# Antibody side chains at the surface of a putative zinc ribbon protein

The surface that the antibody covered on its target, a putative zinc ribbon domain-containing protein, was built from helices and the loops between them. It carried many aspartates and glutamates, interspersed with aromatic and aliphatic side chains. All structures and binding effects described here were computed, not measured, and may be mistaken.

Target sequence: MEKICQSCGMPMHTTDLMGIDANGYKNEDYCIYCYEEGEFIQDCTMEEMIEHCADFVDEFNKEKTEPITRDQAIALMEAQFPTLKRWR

Starting antibody variable fragment: VH: EVQLVESGAEVKKPGSSVKVSCKASGDTFNHYIISWVRQAPGQGLEWMGGILPVAGDDNYAQKFQGRVTITADESTSTAYMELSSLRSEDTAVYYCARKRRRQEGETRRVHALAVWGQGTTVTVSS VL: QSALTQPASVSGSLGQSVTISCTGSSSYISDSNRVSWYQQHPGKAPNLMIYDSTRLSGVSNRFSGSKSGNTASLTISGLQAEDEADYYCSSSLYRSPYVFGGGTKLTVL

A model of the two together, with the target as the first chain:
């Protein structure tokens, strides 16, 4: 079962992408880019996280035959992020 | 307590490549992103890219995409930055840098580049 | 062009105070983003001084960082000769890209 970061929506294909709890164990809810030693690295709003992730739309589009715009990526994340644990 | 030691200065010809090493000691290597930052003479700091050694996940500034390769060797706790197709504008000091571990008494982790190598001067001359 | 704008130079007399500004869009400087300040003496690696409003260990309390809207500020009070250096603001983006301001040369008169 593929895990999705409950902060940024990134797929965590391997346990190496999982964030680290305060006690040193891997956290299955949050990725290593969002969560370090039991804390979120960015103390931001959902809207700010969406803006941060939208800056990566070019990386998302590298392997797509139909690239999406930044605004389209934002719209997709606006639909998805309210369902993630961090933003509920 | 963590230290980053870079390889020695290099003099290169245009069109060649340079590979700078950054050896970490005194703390865990594989779970900390190693960033590379350069500084041309009289200029500001410019982030080039970084790598998360445990995942092999590398990321690059758009300006350097296609010319820079960043790698890591967990067994030697060493990161590498290779810049190809060198031009005179690539003359700069090249730093490796990373975050540090939370210190005792700190309530929050510092998410900035607290640990820097001493810098490697790369001179590109024709 | 730098995504973070700093003045190219500032100056102050011994014992006075100076403030170095750092302005960016809300993607780089916001209520939630944390801005860092680095000091660099000639021939030396940058030295992290301030993370958000927190001074790193060993940094004099003459240095303080603040942020309002899309502007971060480094204030240095009681200027001393050794404060003469280049100063950089920085913001960390998602997945650890770093952006730096263009740098500010501080001259102590």
């Amino acid at each position: 079962m593929e895990k999705i970061c409950q902060s940024c929506g990134m797929p965590m294909h391997t346990t190496d992408l999982m964030g680290i709890d305060a006690n040193g164990y891997k956290n299955e809810d949050y990725c290593i880019y969002c969560y370090e030693e039991g804390e979120f690295i960015q103390d931001c709003t959902m809207e700010e996280m969406i803006e941060h992730c939208a800056d990566f739309v070019d990386e998302f589009n590298k392997e797509k035959t139909e690239p999406i715009t930044r605004d389209q990526a934002i719209a997709l994340m606006e639909a998805q992020f309210p369902t993630l644990k961090r933003w509920r | 307590e963590v230290q980053l030691v870079e390889s020695g200065a290099e003099v290169k010809k245009p069109g060649s490549s340079v590979k700078v090493s950054c050896k970490a000691s005194g703390d865990t290597f594989n779970h900390y992103i190693i960033s590379w930052v350069r500084q041309a003479p009289g200029q500001g700091l410019e982030w080039m890219g970084g790598i998360l050694p445990v995942a092999g996940d590398d990321n690059y500034a758009q300006k350097f995409q296609g010319r820079v390769t960043i790698t890591a060797d967990e067994s030697t706790s060493t990161a590498y930055m290779e810049l190809s197709s060198l031009r005179s504008e690539d003359t700069a000091v090249y730093y490796c840098a990373r975050k540090r571990r939370r210190q005792e008494g700190e309530t929050r982790r510092v998410h900035a580049l607290a640990v820097w190598g001493q810098g490697t001067t790369v001179t590109v001359s024709s | 062009q730098s995504a973070l704008t700093q003045p190219a130079s500032v100056s102050g007399s011994l014992g006075q105070s100076v403030t170095i500004s750092c302005t960016g869009s809300s993607s780089y400087i916001s209520d939630s983003n944390r801005v860092s300040w680095y000091q660099q003496h000639p021939g030396k690696a940058p030295n992290l001084m301030i993370y958000d409003s927190t001074r790193l260990s060993g940094v004099s309390n003459r240095f303080s960082g603040s942020k309002s809207g899309n502007t971060a500020s480094l204030t240095i009070s009681g200027l001393q000769a050794e404060d003469e250096a280049d100063y950089y603001c920085s913001s960390s983006l998602y997945r650890s890209p770093y952006v730096f301001g263009g740098g500010t040369k501080l001259t102590v008169l």

Antibody residues are marked HC for the heavy chain or LC for the light chain and are numbered sequentially along each. In the starting model, the first two heavy-chain binding loops, CDR-H1 and CDR-H2, lay over target Ile32 and Tyr33, while basic residues of CDR-H3 paired with target Glu36, Glu37 and Glu39. On the light chain, CDR-L1 met target Asp43, Cys44 and Glu48, and CDR-L3 rested against the helix bearing target His52 and Phe56.

Each trial made one substitution in the template, meaning the best design so far, and was judged against it.

## The contacts around target Tyr33 and Phe56

Trial 1 changed HC Leu52 to Trp, and the variant was predicted to perform worse than the template. The leucine, in CDR-H2, had packed against target Ile32 and Tyr33. The variant could not be placed on the target with confidence, so its contacts were unknown. A rigid indole may have been too large for a space that suited leucine.

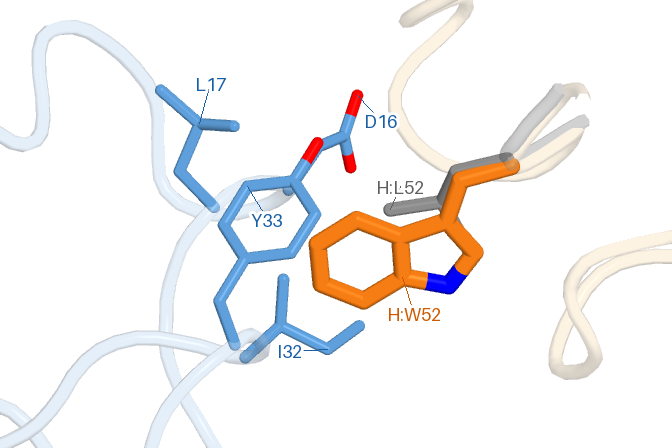
HC Leu52 to Trp is overlaid on the template's pose, with the old side chain in gray, the new one in orange, and target Asp16, Leu17, Ile32 and Tyr33 in blue. In every panel, a dashed line is a polar contact in that particular model; the description keeps to bonds found in a majority of the models.

In trial 2, LC Arg95 to Leu appeared detrimental to predicted binding. This CDR-L3 arginine had lain against target Tyr33 and Phe56, and no reliable model emerged for its replacement. Arginine can rest both its long aliphatic stem and its flat, charged tip on aromatic rings. Leucine is hydrophobic but has neither that reach nor that charge, which may explain the loss.

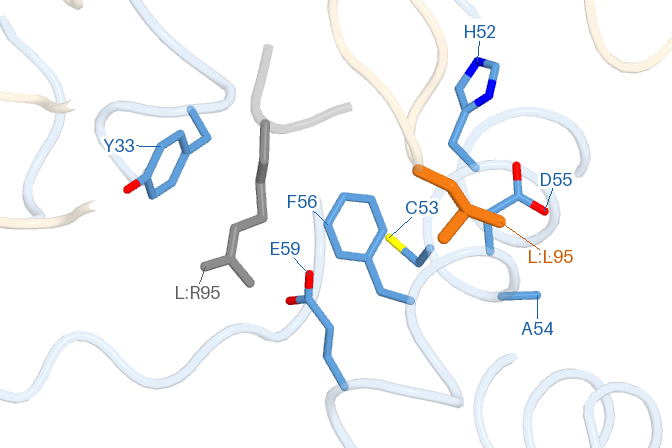
LC Arg95 to Leu is superimposed on the template's pose near target Tyr33, His52, Phe56 and Glu59.

Trial 3 took the neighboring LC Tyr94 to Ile, and the complex was expected to bind less tightly than the template. The tyrosine had nestled among target Cys8, Met49, His52, Cys53 and Phe56. The variant's position was uncertain, but a short, branched side chain seemed unlikely to fill a site that had held a whole aromatic ring.

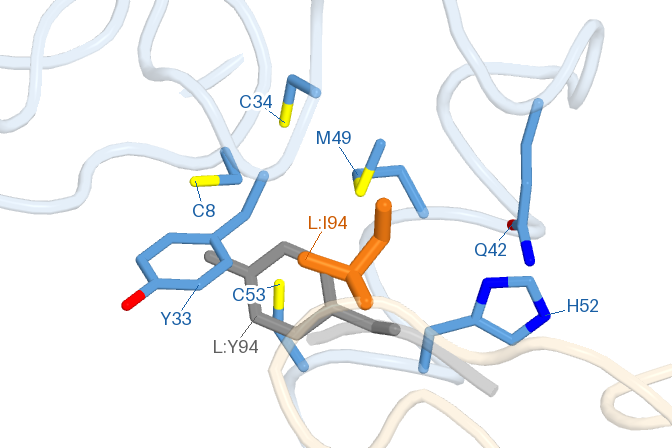
LC Tyr94 to Ile is shown among target Cys8, Tyr33, Met49, His52 and Cys53.

Trial 4 tested LC Leu93 to His, and the computed verdict was a loss. The leucine, also in CDR-L3, had only grazed target Gln42, and the histidine variant gave no dependable structure. So slight a starting contact did not explain the result.

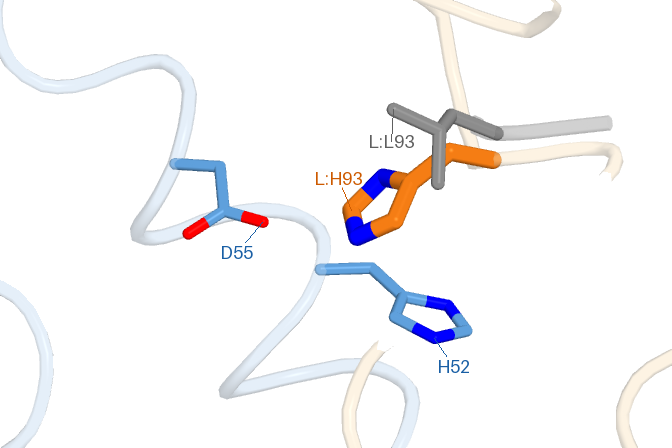
LC Leu93 to His is shown beside target His52 and Asp55.

Trial 5 changed LC Arg95 to Tyr, and in the prediction this variant fared worse than the template. An aromatic ring might in principle have replaced the arginine's packing against target Tyr33 and Phe56, but no trustworthy arrangement was found. Taken with the leucine result, this suggested that the position needed more than a surface to pack with.

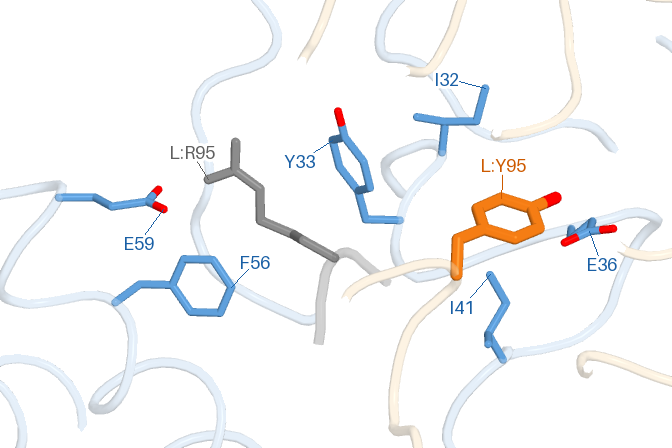
LC Arg95 to Tyr is laid onto the template's pose near target Tyr33, Ile41, Phe56 and Glu59.

## The target loop from Tyr33 to Asp43

In trial 6, LC Arg34 to Gly appeared to harm modelled binding. The arginine, in CDR-L1, had formed a salt bridge with target Asp43. How the variant would sit was unclear, but glycine has no side chain with which to keep that pairing. It also makes a backbone more flexible, and either effect could have contributed.

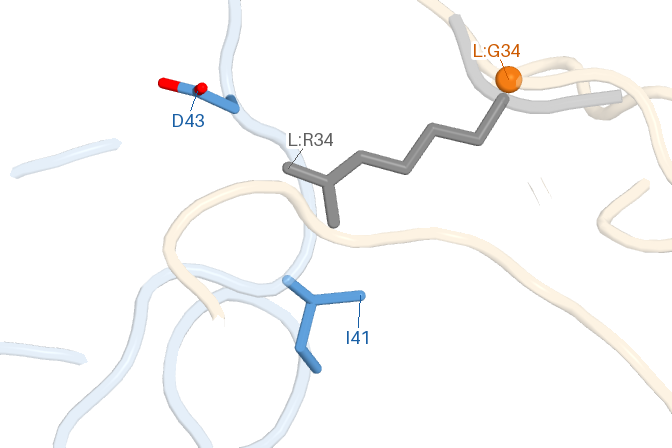
LC Arg34 to Gly is overlaid on the template's pose beside target Ile41 and Asp43.

Trial 7 changed HC Ile33 to Gln, giving a complex predicted to be weaker than that of the template. This CDR-H1 isoleucine had pressed against target Tyr33, and the glutamine's contacts could not be established. A flexible, polar amide was plausibly a poorer partner for the ring than a compact hydrocarbon.

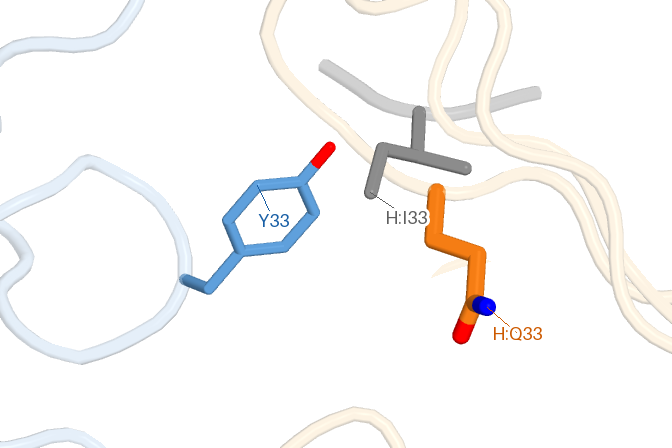
HC Ile33 to Gln is shown next to target Tyr33.

Trial 8, HC His111 to Trp, was computed as a loss. The histidine, in CDR-H3, had rested on target Ile41. Tryptophan offers more surface for such packing but also demands more room. Crowding was one possible cause, although the variant's structure was too uncertain to show it.

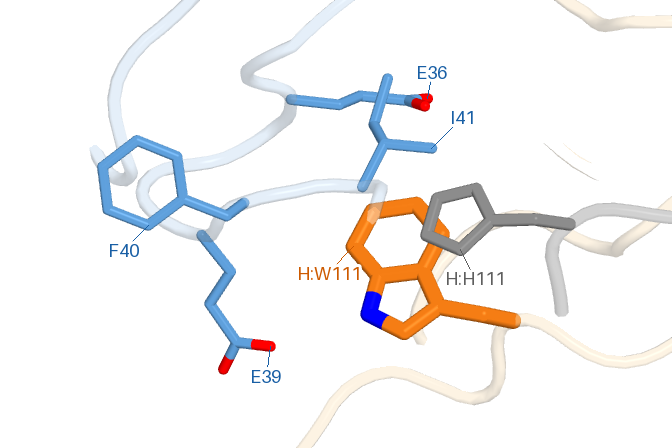
HC His111 to Trp is shown with target Glu36, Glu39, Phe40 and Ile41.

Trial 9 changed HC His111 to Leu, and the variant was predicted to perform worse than the template. Leucine would ordinarily be a reasonable partner for target Ile41, yet no convincing complex was obtained. Excess bulk could hardly account for both replacements, so the histidine's small, flat shape or its polarity may have mattered. The starting design remained the template.

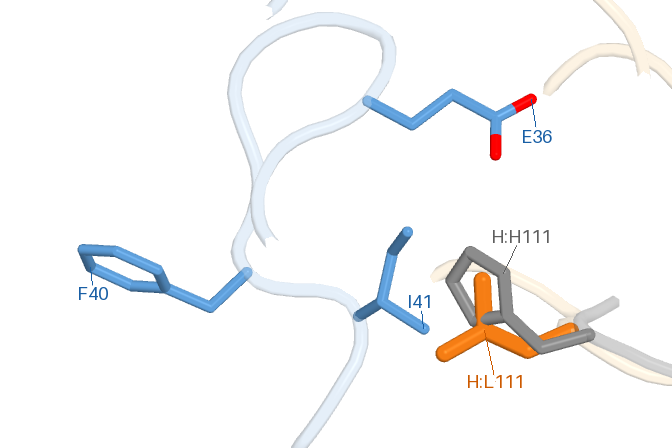
HC His111 to Leu is shown with target Glu36, Phe40 and Ile41.

## The light chain along the target helix

In trial 10, LC Ser27 to Arg appeared beneficial to predicted binding. The serine, in CDR-L1, had scarcely reached target His52, whereas the longer arginine formed a salt bridge with target Asp55. It also came near target Arg70, but any repulsion was apparently outweighed. Elsewhere, HC Asn59 gained packing against target Phe56, and LC Ser92 gained a backbone hydrogen bond with target Gln42, so some benefit may have come from the interface settling differently. The template now carried LC Arg27.

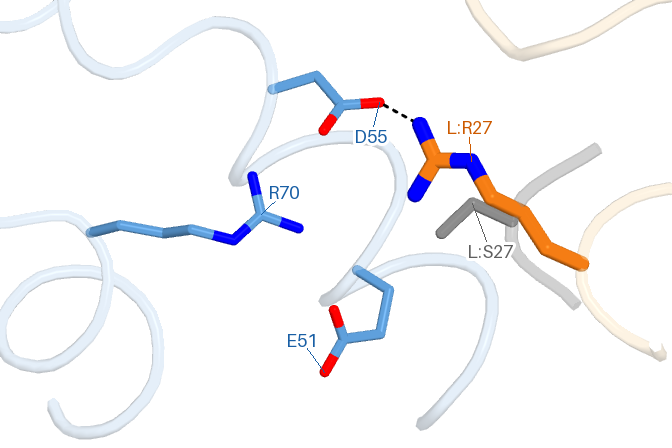
LC Ser27 to Arg is shown with target Glu51, Asp55 and Arg70.

Trial 11 changed LC Tyr94 to Met, and the complex was expected to bind less tightly than the new template. The tyrosine had still occupied the site lined by target Cys8, Met49, His52, Cys53 and Phe56, while the methionine could not be located reliably. Methionine is longer and more adaptable than isoleucine, so the result hinted that the site favored a broad ring over hydrophobicity alone.

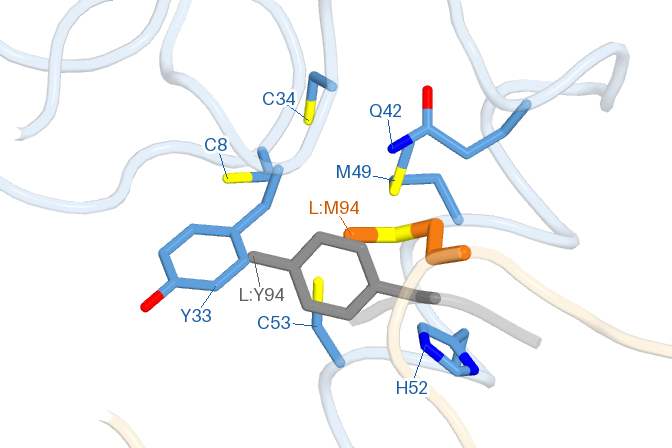
LC Tyr94 to Met is shown among target Cys8, Tyr33, Met49, His52 and Cys53.

Trial 12 tested LC Arg95 to Val, and the computed verdict was a large loss. In this template the arginine had made a salt bridge with target Glu59 in addition to lying against target Tyr33 and Phe56. The variant's binding geometry remained unresolved, but valine cannot form the bridge and probably fell short of the rings. Leucine, tyrosine and valine all lacked arginine's combination of length and positive charge.

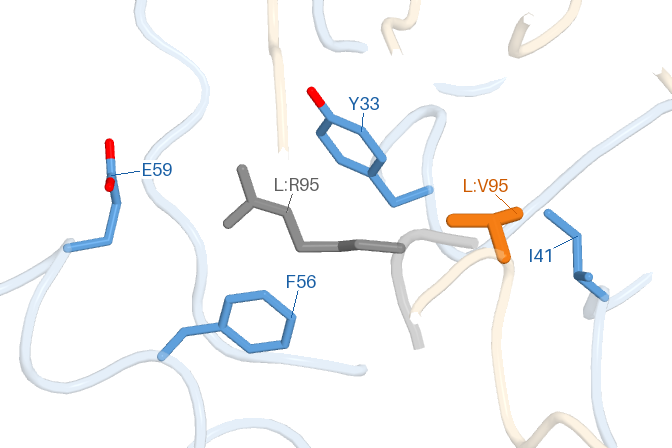
LC Arg95 to Val is shown with target Tyr33, Ile41, Phe56 and Glu59.

Trial 13 repeated LC Tyr94 to Ile, now alongside LC Arg27, and the variant was predicted to do worse than the template. Once more, no credible model showed what replaced the tyrosine's packing around target Met49, His52 and Phe56. The added salt bridge nearby had apparently not made the ring dispensable.

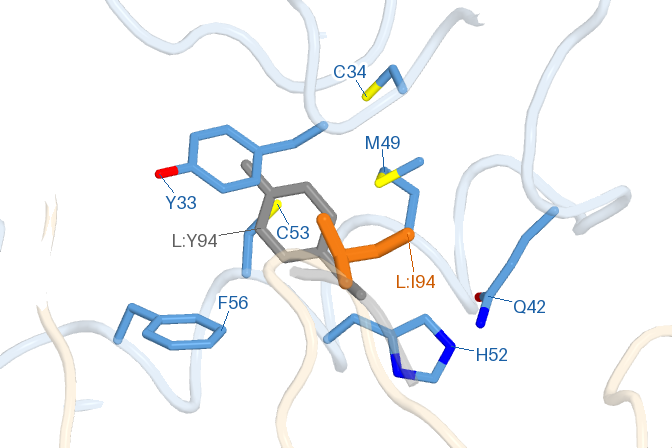
LC Tyr94 to Ile is shown among target Tyr33, Met49, His52, Cys53 and Phe56.

In trial 14, LC Leu93 to Arg appeared highly beneficial to modelled binding. The leucine had merely brushed target Gln42 and His52. The arginine formed salt bridges with target Glu51 and Asp55, hydrogen-bonded to the backbone of that glutamate, and packed against target His52, although it too lay near the positive charge of target Arg70.

Around it, LC Arg27 gained a salt bridge with target Glu51, and LC Tyr94 gained packing against target Cys34 and a backbone hydrogen bond with target His52. The bond between LC Ser92 and target Gln42 was lost. Histidine, which had fared poorly here in the starting design, is shorter and mostly uncharged, so the gain probably depended on carrying a full positive charge out to the helix's acidic residues. LC Arg93 joined LC Arg27 in the template.

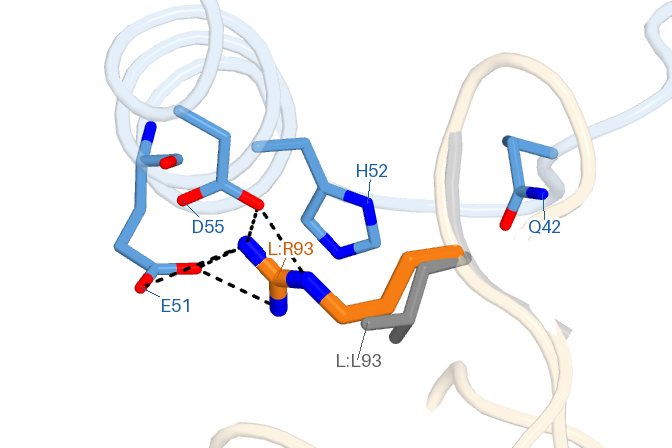
LC Leu93 to Arg is shown with target Gln42, Glu51, His52 and Asp55.

## The target loop from Glu37 to Gln42

Trial 15 changed LC Ser92 to Gln, and the complex was predicted to hold less tightly than the template. At this CDR-L3 position, both residues made only marginal contact with target Gln42. Meanwhile, LC Ser32 lost its packing against target Cys44, and LC Tyr94 lost its backbone hydrogen bond with target His52. The larger side chain seemed to disturb its neighbors while adding nothing of its own.

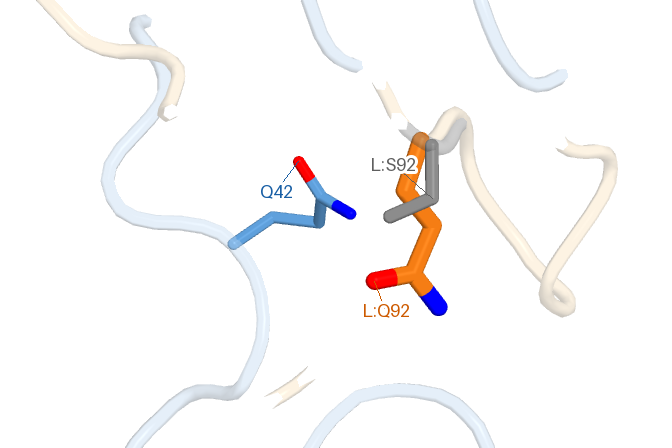
LC Ser92 to Gln is shown beside target Gln42.

Trial 16 applied HC His111 to Leu to the current template, and the prediction was a large loss. This time the variant could be modelled, and leucine lay against target Ile41 as histidine had. The only contact lost was between LC Tyr94 and target Cys34, which did not readily explain so steep a decline. Keeping a contact did not make the two side chains equivalent.

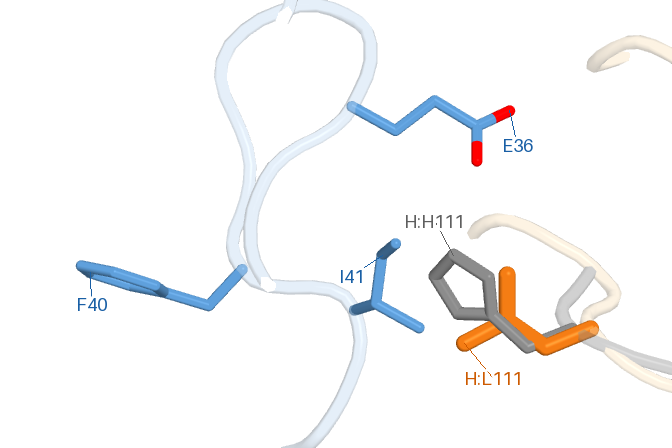
HC His111 to Leu is shown beside target Glu36, Phe40 and Ile41.

Trial 17 changed HC Arg102 to Glu, and the variant was computed to perform far worse than the template. The arginine, in CDR-H3, had formed a salt bridge with target Glu39, and the variant found no well-defined position. Reversing the charge presumably turned attraction into repulsion along a loop that also carried target Glu36 and Glu37.

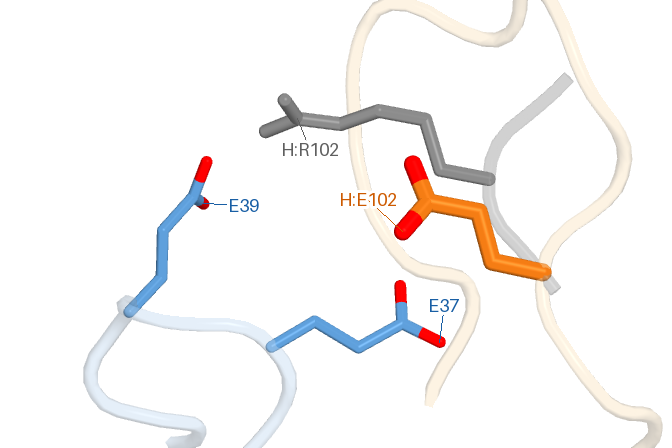
HC Arg102 to Glu is shown with target Glu37 and Glu39.

## The heavy chain beside target Ile32

In trial 18, HC His31 to Arg appeared to benefit predicted binding. The histidine, in CDR-H1, had packed against target Ile32. Arginine kept that contact, extended it to target Ile20, and hydrogen-bonded to the backbone of target Asp16 and Met18. It formed no salt bridge and lay near the like charge of target Lys26, so its advantage probably came from reach and hydrogen bonding. The hydrogen bond from LC Ser30 to target Glu48 and the packing of LC Tyr94 against target Cys34 were lost, but the balance was favorable and the substitution was kept.

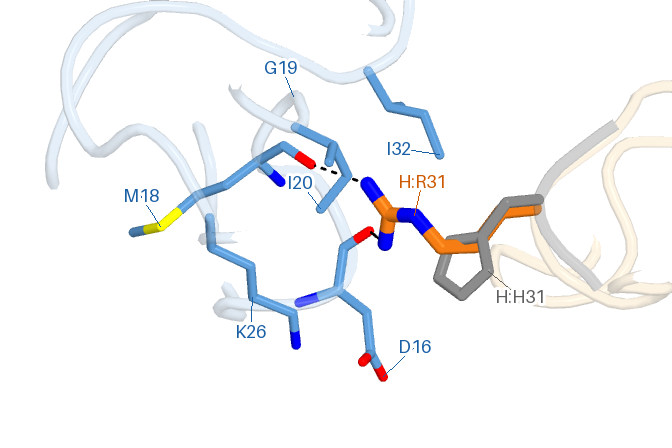
HC His31 to Arg is shown with target Asp16, Met18, Ile20, Lys26 and Ile32.

## The interface as a whole

The best design of the series combined LC Ser27 to Arg, LC Leu93 to Arg and HC His31 to Arg. It was predicted to bind far better than the starting design, and its interface was modelled with confidence.

Its sequence was: VH: EVQLVESGAEVKKPGSSVKVSCKASGDTFNRYIISWVRQAPGQGLEWMGGILPVAGDDNYAQKFQGRVTITADESTSTAYMELSSLRSEDTAVYYCARKRRRQEGETRRVHALAVWGQGTTVTVSS VL: QSALTQPASVSGSLGQSVTISCTGSSRYISDSNRVSWYQQHPGKAPNLMIYDSTRLSGVSNRFSGSKSGNTASLTISGLQAEDEADYYCSSSRYRSPYVFGGGTKLTVL

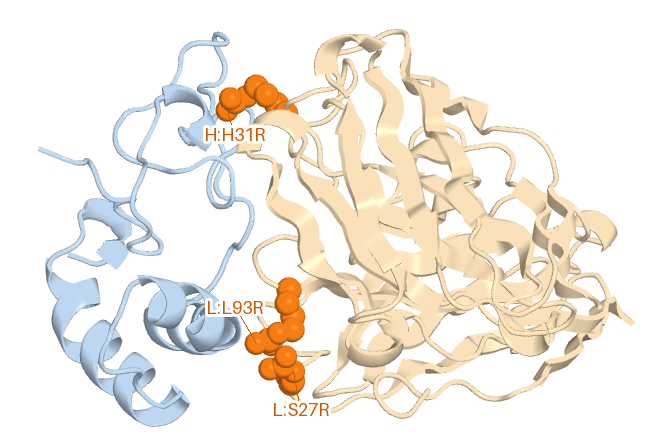
The whole final complex is shown with the target in pale blue, the antibody in pale orange, and the side chains that differ from the start as orange spheres.

The predictions favored long, positively charged side chains facing the target's acidic patches. LC Arg27 and LC Arg93 paired with target Glu51 and Asp55, LC Arg34 with target Asp43, and HC Arg102 with target Glu37 and Glu39. HC Lys99, HC Arg108 and HC Arg109 made similar pairings, though no trial tested them. Arginine was also preferred where it could combine packing with polar contacts, as at LC position 95 against target Tyr33, Phe56 and Glu59, and at HC position 31 against target Ile20, Ile32 and the nearby backbone.

Between these charges, the predictions favored particular shapes: the aromatic ring of LC Tyr94 in the site around target Met49 and Phe56, HC His111 against target Ile41, and medium-sized aliphatic residues at HC positions 33 and 52 near target Tyr33. They disfavored replacing that antibody tyrosine with a nonaromatic residue, exchanging the histidine for leucine, introducing tryptophan at the heavy-chain packing sites tested, enlarging LC Ser92, and removing or reversing a paired positive charge. The predicted gains came where a lightly engaged residue gave way to one long enough to reach additional polar groups on the target.